# Side-chain changes in a minibinder against a STAS/SEC14 domain

## The starting design

The starting design is an 80-residue minibinder whose three helices lie against a largely hydrophobic face of its target, a STAS/SEC14 domain-containing protein. All structures and effects on binding described here are computed, not measured.

Target sequence: MIHLIDTADNVVAFRALAEVTKDDFQAVVVPSIDKLVKRINEINFLLVLDTDIGNFTSGAWLQDILVGLKHLGKWNRAAIVSDSDEIISFTNGFSYVVPGEFRGFKKLDFNKALNWAEGNI

Starting binder sequence: QRRRLPTLEELIARLAAGDFADNDDYLRFIDDVQEVATDLIAAEARRRGRPGLTYRVARRALEAYFRGHEEFFRNYLASQ

Predicted structure:
């Protein structure tokens, strides 16, 4: 399941918990990102992983990738909040592959992640 | 070398439909996603003048990502 997090108008923020499917992304994430891009032409994004990455279906992973590619060039700041060192390392390294700033944060650093995604530094 | 790749729009539509015939069809779709992603990322890097990011670097990063999840993707239809 994916739920919206209430946040500043320039950020789309989500919490993933339990099983995460492609339908979760298509129902919640995709419309929110599309609306943000249409309104301000850039994406500030935050995703909290309150579930193990093994609970993402393969369709959810593919949908995540396709959403990223659909808006390639619009990504400004993307924060992934997870206690997985592997996810944090992958996220931090992604900035060298694609345009935009991609950062992983531990869950205890949620407020830092949100402030960073909002542009408050 | 590659045969003709789908467009990004075709990949998006295909995943939304979700009508894969078997695991081999699904794995071929995953391979297409990887190749299209590599091409798009490399093209965007060239457009932005990123001298440290090349097609080879982008491909290696995506291959490592997909390799780490390969077993999960192989069993999609069996688990769905």

Binder helices 1 and 2 cover a ridge formed by the target's Leu62, Leu66 and Leu69. The end of helix 2 and the loop after it reach a patch around target Val97, Val98 and Pro99. Helix 3 runs back from that patch, past target Phe90 and Ile65, to target Trp61 and Ser58.

Every change is made in the binder. Each variant is compared with the parent sequence, meaning the best design up to that point.

## The ends of the leucine ridge and the path of helix 3

The first variant, Leu8Tyr, replaces a helix 1 leucine that rests on target Leu69. The modelled interaction gets weaker, and Leu8 stays. The tyrosine reaches target Leu66, Leu69 and Lys70 and forms a hydrogen bond to the backbone of Leu66. These added contacts do not explain the loss, though fitting a bulky, polar-tipped ring here may carry a cost.

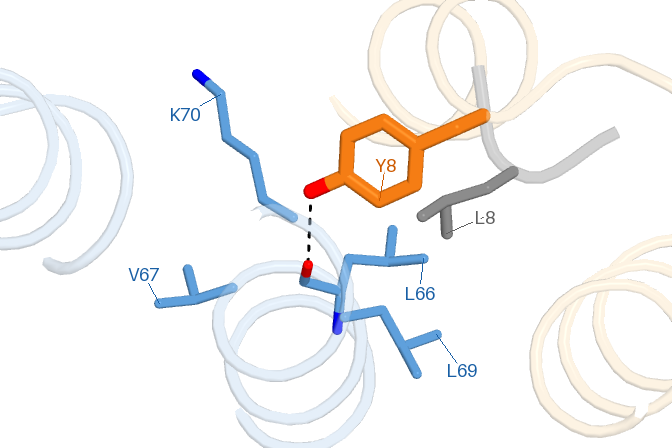
Leu8Tyr is shown with the old side chain in gray, the new one in orange, and target Leu66, Val67, Leu69 and Lys70 in blue. Throughout, dashed lines are the polar contacts of just the one model drawn; the text goes by what most predictions agree on, which may be fewer bonds.

Phe72Ala removes a helix 3 ring that lies against target Phe56, Thr57, Ser58 and Trp61. This is predicted to boost binding, and the variant becomes the parent sequence. Alanine only grazes those residues, and binder Tyr76 leaves target Ser58. However, binder Tyr65 gains a hydrogen bond to target Asp64, and binder Ile41 reaches target Leu69. The large ring may have kept the rest of the binder from settling.

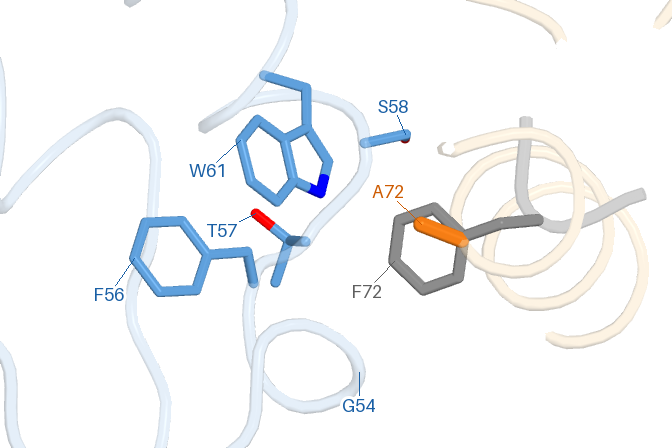
Phe72Ala is shown beside target Gly54, Phe56, Thr57, Ser58 and Trp61.

Leu53Val + Gly68Leu alters a loop leucine that touches target Val97 and a helix 3 glycine with no lasting target contact. By the model, this variant is more likely to bind, so both changes are carried forward. The valine keeps the contact with target Val97, while the new leucine meets target Ile53, Glu86 and Phe90. Binder Ala61 and Ala64 also reach target Phe94 and Phe90, respectively, and binder Arg50 hydrogen-bonds to the backbone of target Val98. Leucine plausibly covers open surface and steadies the helix better than glycine, but neither change is tested alone.

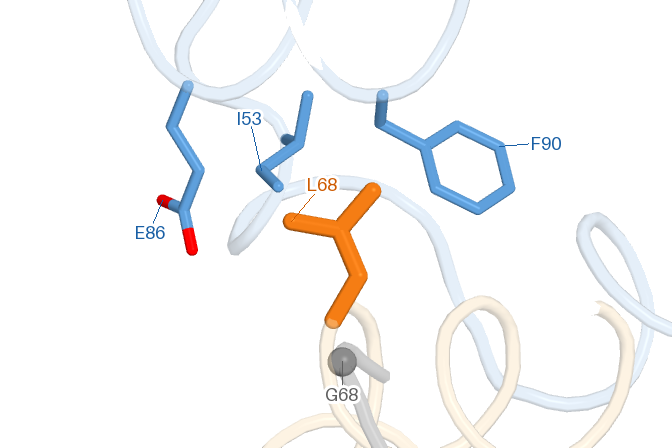
Gly68Leu is shown with target Ile53, Glu86 and Phe90.

Phe73Tyr adds a hydroxyl to a helix 3 ring that contacts target Ser58 and Leu62. Predicted binding is about the same, and the parent sequence is kept. The tyrosine only brushes target Gly54, while binder Tyr26 gains a hydrogen bond to the backbone of target Gly59. That bond may offset the lost packing.

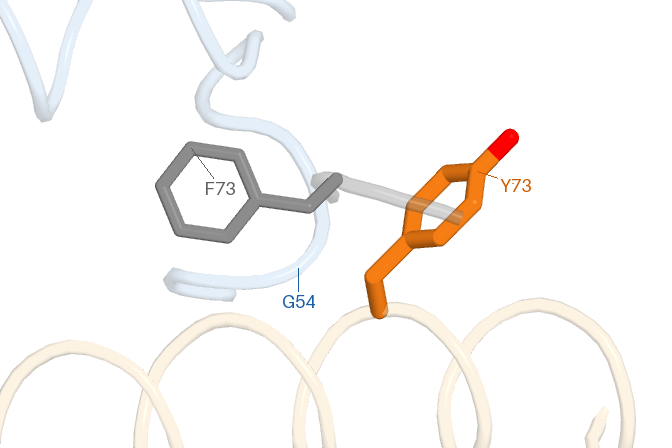
Phe73Tyr is shown near target Gly54, with the old binder superimposed on the new pose.

Ala61Leu enlarges a helix 3 residue that sits against target Phe94 and Val97. The modelled interaction hardly shifts, so alanine remains. The leucine adds target Phe90 to its neighbors, but binder Ile41 loses target Val97 and binder Arg50 loses its backbone hydrogen bond. There appears to be room for a larger side chain, at the price of rearranging nearby contacts.

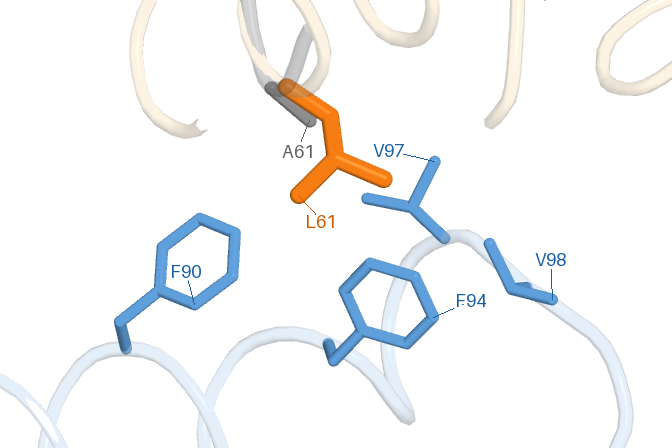
Ala61Leu is shown among target Phe90, Phe94, Val97 and Val98.

## The ridge and its neighboring surfaces

Leu40Gln puts a polar amide in place of a helix 2 leucine that touches target Leu69. The variant is about as likely to bind, by the model, and is not adopted. Glutamine makes only glancing contact with target Leu69 and Leu72. The original contact may be dispensable because binder Leu8 and Ala37 also cover that part of the ridge.

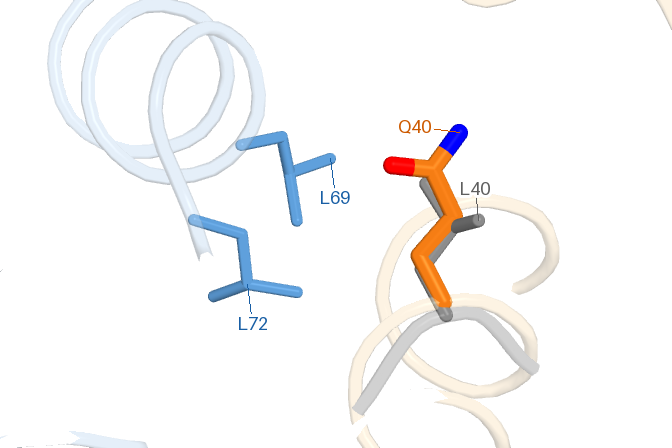
Leu40Gln is shown next to target Leu69 and Leu72.

Phe29Asp exchanges a helix 2 ring resting on target Leu62 for a short, charged side chain. The change is predicted to diminish binding and is dropped. Aspartate scarcely reaches that leucine, binder Ile30 loses it too, and binder Val33 and Phe66 lose target Ile65. New contacts elsewhere, including binder Phe20 with target Leu62, do not make up the difference. A carboxylate is probably costly in such nonpolar surroundings, where it gives up water without finding a partner.

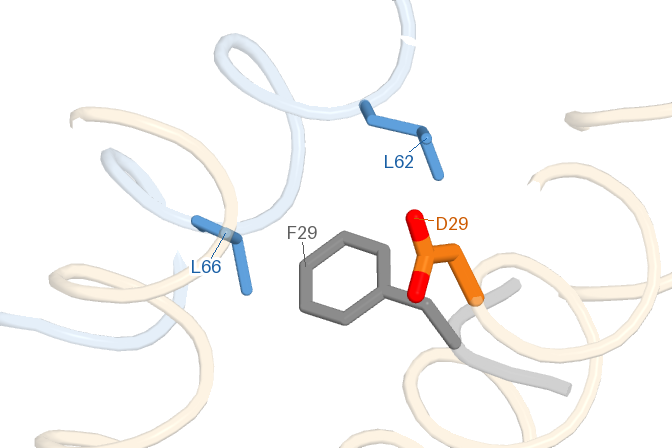
Phe29Asp is shown with target Leu62 and Leu66.

Leu62Ile concerns the binder's own Leu62, a helix 3 residue with no consistent target contact. The modelled interaction gets stronger, and isoleucine joins the parent sequence. It makes only faint contact with target Ile65. Binder Ala72 now meets target Ser58, while binder Val33 and Ala64 draw back from target Ile65 and Phe90, respectively. The contacts give no clear explanation, although the different branching could adjust how the helices sit.

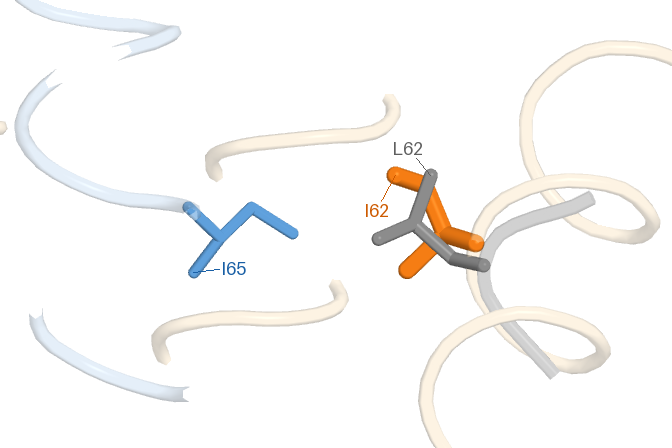
The binder's Leu62Ile is shown near target Ile65.

Ile41Phe places a ring where a helix 2 isoleucine contacts target Val97 and Val98. The model makes this variant less likely to bind, and Ile41 is retained. Phenylalanine keeps those partners and adds target Leu69, Leu72 and Phe94. Across the interface, though, binder Ala72 loses target Ser58 and binder Phe73 loses target Trp61. The ring may act as a wedge, gaining local contact at the expense of the overall fit.

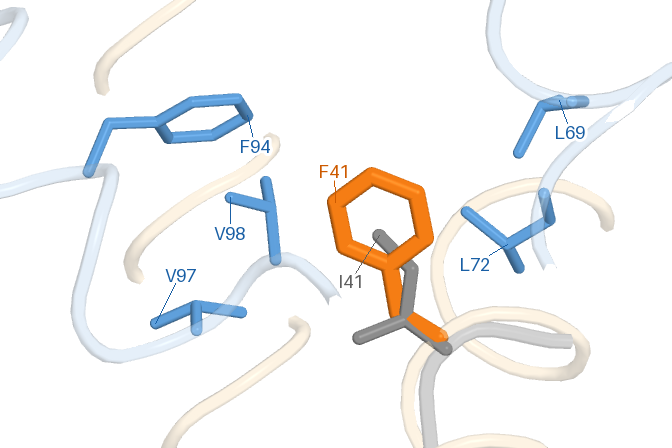
Ile41Phe is shown among target Leu69, Leu72, Phe94, Val97 and Val98.

Leu11Trp enlarges a helix 1 residue that lies on target Leu66. The modelled interaction becomes much weaker, and the change is discarded. Tryptophan still touches that leucine, but binder Leu15 loses its packing against target Lys22 and Leu66. New backbone hydrogen bonds from binder Ile12 and Ala16 to the target suggest that helix 1 shifts to accommodate the bulk.

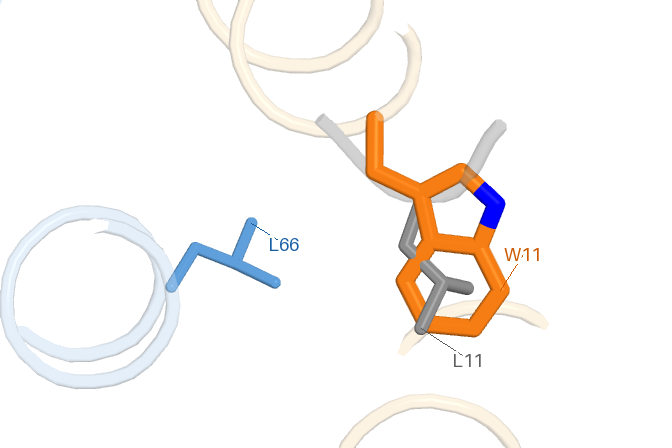
Leu11Trp is shown beside target Leu66.

Leu11Gly instead removes the same side chain from its place on target Leu66. This too is predicted to diminish binding greatly, so leucine stays. Glycine has almost no contact there, and binder Phe73 loses target Leu62. It probably leaves a cavity and loosens the helix. Taken together, the two variants suggest that position 11 needs a hydrophobic side chain of intermediate size.

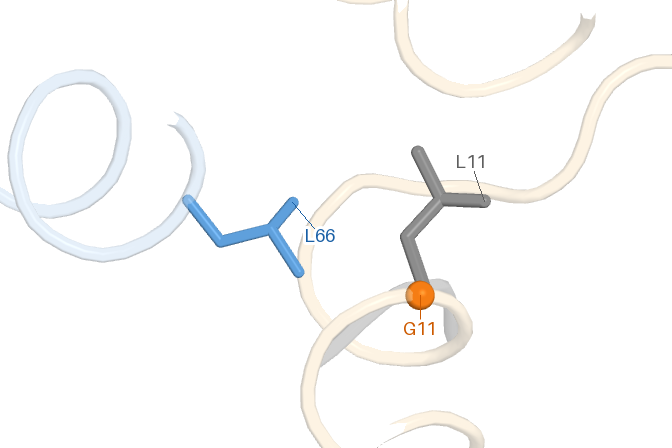
Leu11Gly is shown beside target Leu66.

## Helix 3 and the patch around target Val97

Arg48Gly + Ile62Glu changes two helices at once. Binder Arg48, on helix 2, hydrogen-bonds to the backbone of target Gly73 and leans on target Pro99, while binder Ile62 grazes target Ile65. The variant is far less likely to bind, by the model, and is set aside. It cannot be placed reliably on the target, so its contacts are unknown. Losing the arginine anchor, introducing a charge near nonpolar residues, or both could be responsible.

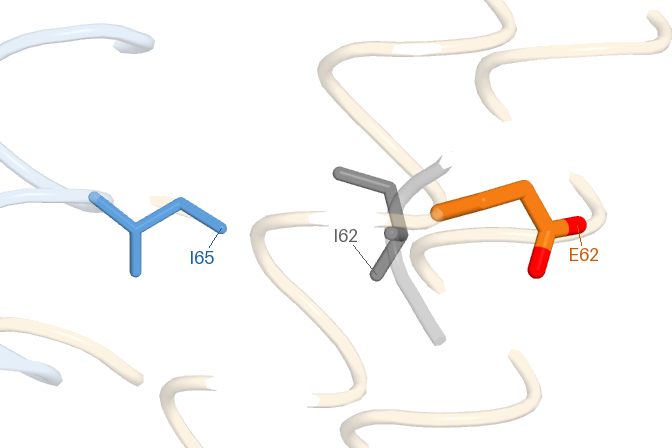
Ile62Glu is shown near target Ile65, with the variant superimposed on the earlier design's pose.

Ala64Glu lengthens a helix 3 residue that only just reaches target Phe90. Predicted binding is essentially unchanged, as is the parent sequence. Glutamate lies against that ring, while binder Ala61 loses target Phe94. The position probably has enough exposure for the side-chain carbons to touch the target while the charge stays in water.

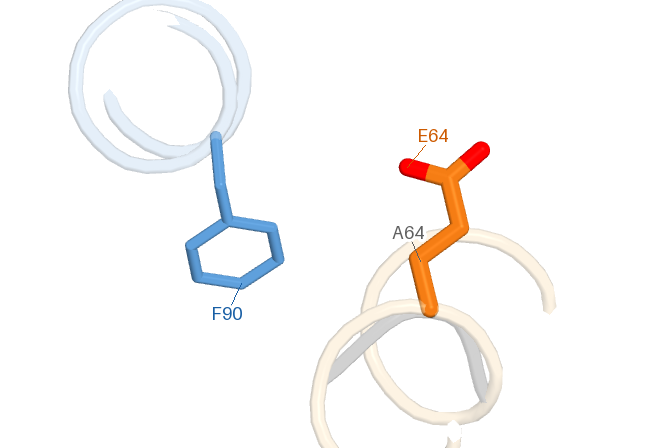
Ala64Glu is shown with target Phe90.

Val53Trp + Ala61Ile enlarges the loop valine on target Val97 and the helix 3 alanine on target Phe94 and Val97. Together they weaken the modelled interaction, and neither is kept. Tryptophan spreads over target Tyr96, Val97 and Val98, and isoleucine adds target Phe90, but binder Ile41 trades target Val97 for Leu69. The patch may be overcrowded. Although leucine is tolerated at binder position 61, isoleucine has a different shape, so the loss cannot be assigned to tryptophan alone.

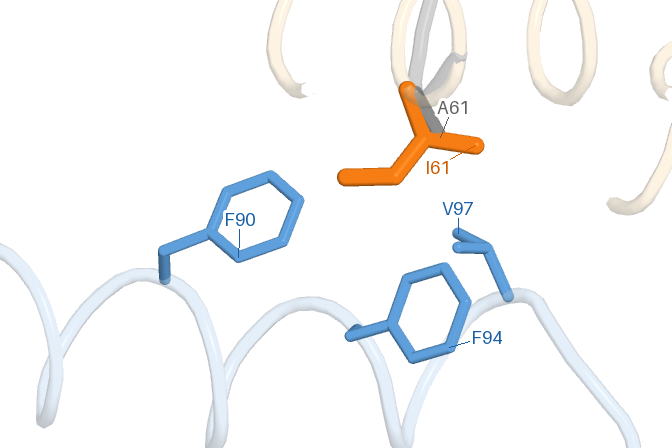
Ala61Ile is shown with target Phe90, Phe94 and Val97.

Phe66Leu shrinks a helix 3 residue that, in the parent sequence, contacts target Leu62. Binding is predicted to diminish sharply, and phenylalanine remains. The leucine has no persistent target contact. Binder Tyr65 also loses a hydrogen bond to the backbone of target Trp61, and binder Phe73 loses target Trp61 and Leu62. These wider losses suggest that the ring helps hold neighboring aromatic residues in position.

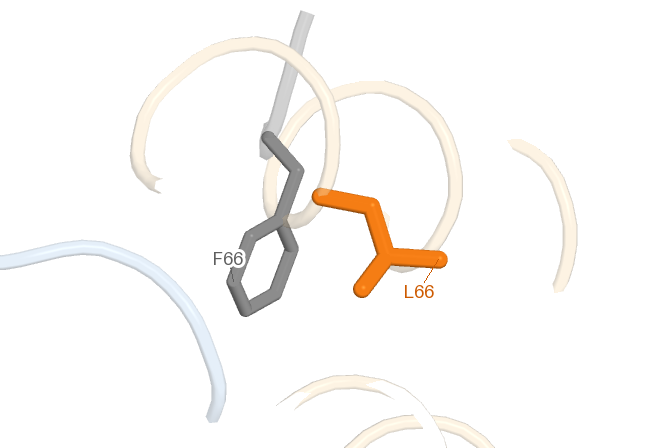
Phe66Leu is shown with the old binder superimposed on the new pose and no target residue close enough to draw.

## The faces of helices 1 and 2

Leu15Phe + Arg50Phe introduces two rings. Binder Leu15, on helix 1, nestles among target Lys22, Leu62, Gln63 and Leu66, with a backbone hydrogen bond to the lysine; binder Arg50, in the loop, now has no stable target contact. The modelled interaction gets weaker, and the parent sequence stands. The ring at position 15 keeps the old contacts and adds target Gly59, the loop ring finds no steady partner, and binder Leu11 loses target Leu66. Crowding along helix 1 is possible, but the loop change may also contribute.

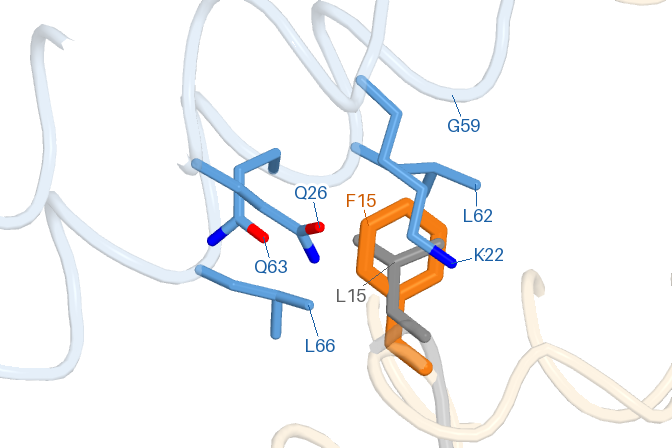
Leu15Phe is shown among target Lys22, Gln26, Gly59, Leu62, Gln63 and Leu66.

Ala16Thr + Leu40Phe replaces a helix 1 alanine that skims target Lys22 and Gln26, along with the helix 2 leucine on target Leu69. By the model, the pair makes binding less likely, and it is not carried forward. Both new residues have much the same contacts as before, while binder Ala72 loses target Ser58 and binder Phe73 loses target Leu62. Local contacts do not explain the result, which may reflect a shift in the binder's seating.

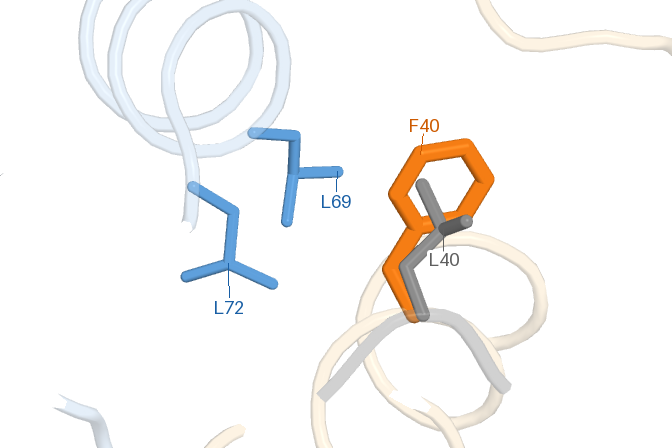
Leu40Phe is shown next to target Leu69 and Leu72.

Val33Ile + Ile41Val makes opposite size changes on helix 2, where the valine touches target Leu62 and Leu66 and the isoleucine touches target Val97 and Val98. The combination is predicted to diminish binding and is dropped. Binder Ile33 keeps the same partners, while binder Val41 meets target Leu72 and Val97 but no longer Val98. Binder Leu11 and Phe73 lose target Leu66 and Trp61, respectively. The fit appears sensitive even to small changes in volume, though the two effects cannot be separated.

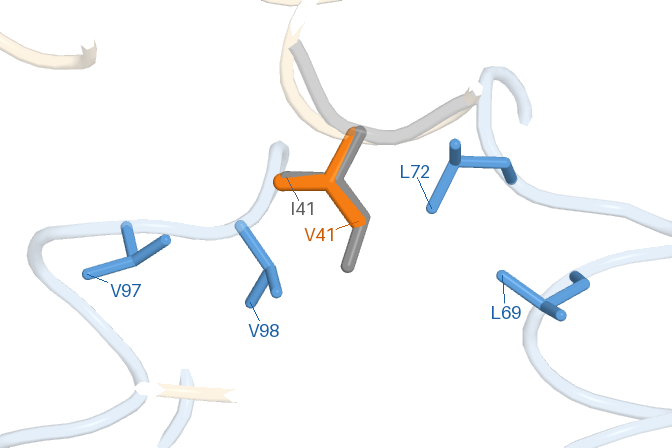
Ile41Val is shown with target Leu69, Leu72, Val97 and Val98.

Leu15Gln + Ala61Trp changes the leucine lying among target Lys22, Leu62, Gln63 and Leu66, and the alanine facing target Phe94 and Val97. The modelled interaction stays about level, so the parent sequence is retained. Glutamine preserves the leucine's contacts and adds a hydrogen bond to the backbone of target Gly59. Tryptophan covers target Phe90, Gly93, Phe94 and Val97. Binder Leu11 and Val33 both lose target Leu66, however, so gains and losses may cancel.

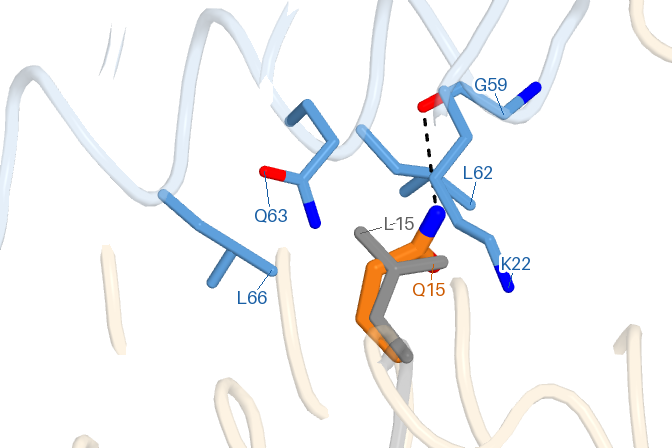
Leu15Gln is shown among target Lys22, Gly59, Leu62, Gln63 and Leu66.

## The whole interface

The best design of the series carries Leu53Val + Leu62Ile + Gly68Leu + Phe72Ala. Its modelled interaction is far stronger than that of the starting design, and its interface is predicted with confidence.

Final binder sequence: QRRRLPTLEELIARLAAGDFADNDDYLRFIDDVQEVATDLIAAEARRRGRPGVTYRVARRAIEAYFRLHEEAFRNYLASQ

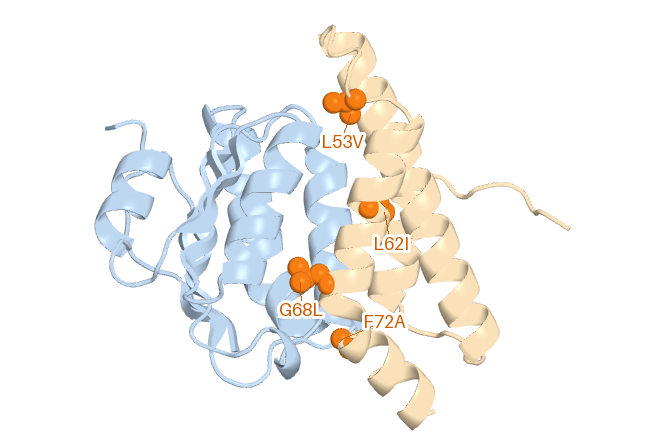
The final complex is shown with the target in pale blue, the binder in pale orange, and side chains that differ from the start as orange spheres.

The predictions favor a closely fitted hydrophobic cover for the target's Leu62, Leu66 and Leu69. Binder Leu8, Leu11, Ile12, Leu15, Phe29, Ile30 and Val33 supply much of it, with leucine preferred at positions 8 and 11 and phenylalanine over aspartate at 29. At the patch around target Val97, the favored arrangement has a medium-sized isoleucine at binder position 41 and valine at 53, with binder Arg48 bonded to the target backbone nearby.

On binder helix 3, the predictions favor isoleucine at 62, an aromatic ring at 66 and a small residue at 72. Binder Tyr65 provides both packing and hydrogen bonds, and binder Leu68, introduced together with Val53, extends the cover beside target Phe90. The binder tolerates Gln40, Leu61, Glu64 or Tyr73 without a predicted gain.

The changes to avoid, by the model, are a very large or absent side chain at binder position 11, a negative charge at 29, leucine in place of the ring at 66, bulky rings at 8, 41 or 72, and glycine at 48 combined with glutamate at 62. On this target, a side chain that touches more surface often brings no predicted benefit, especially when it disturbs packing elsewhere.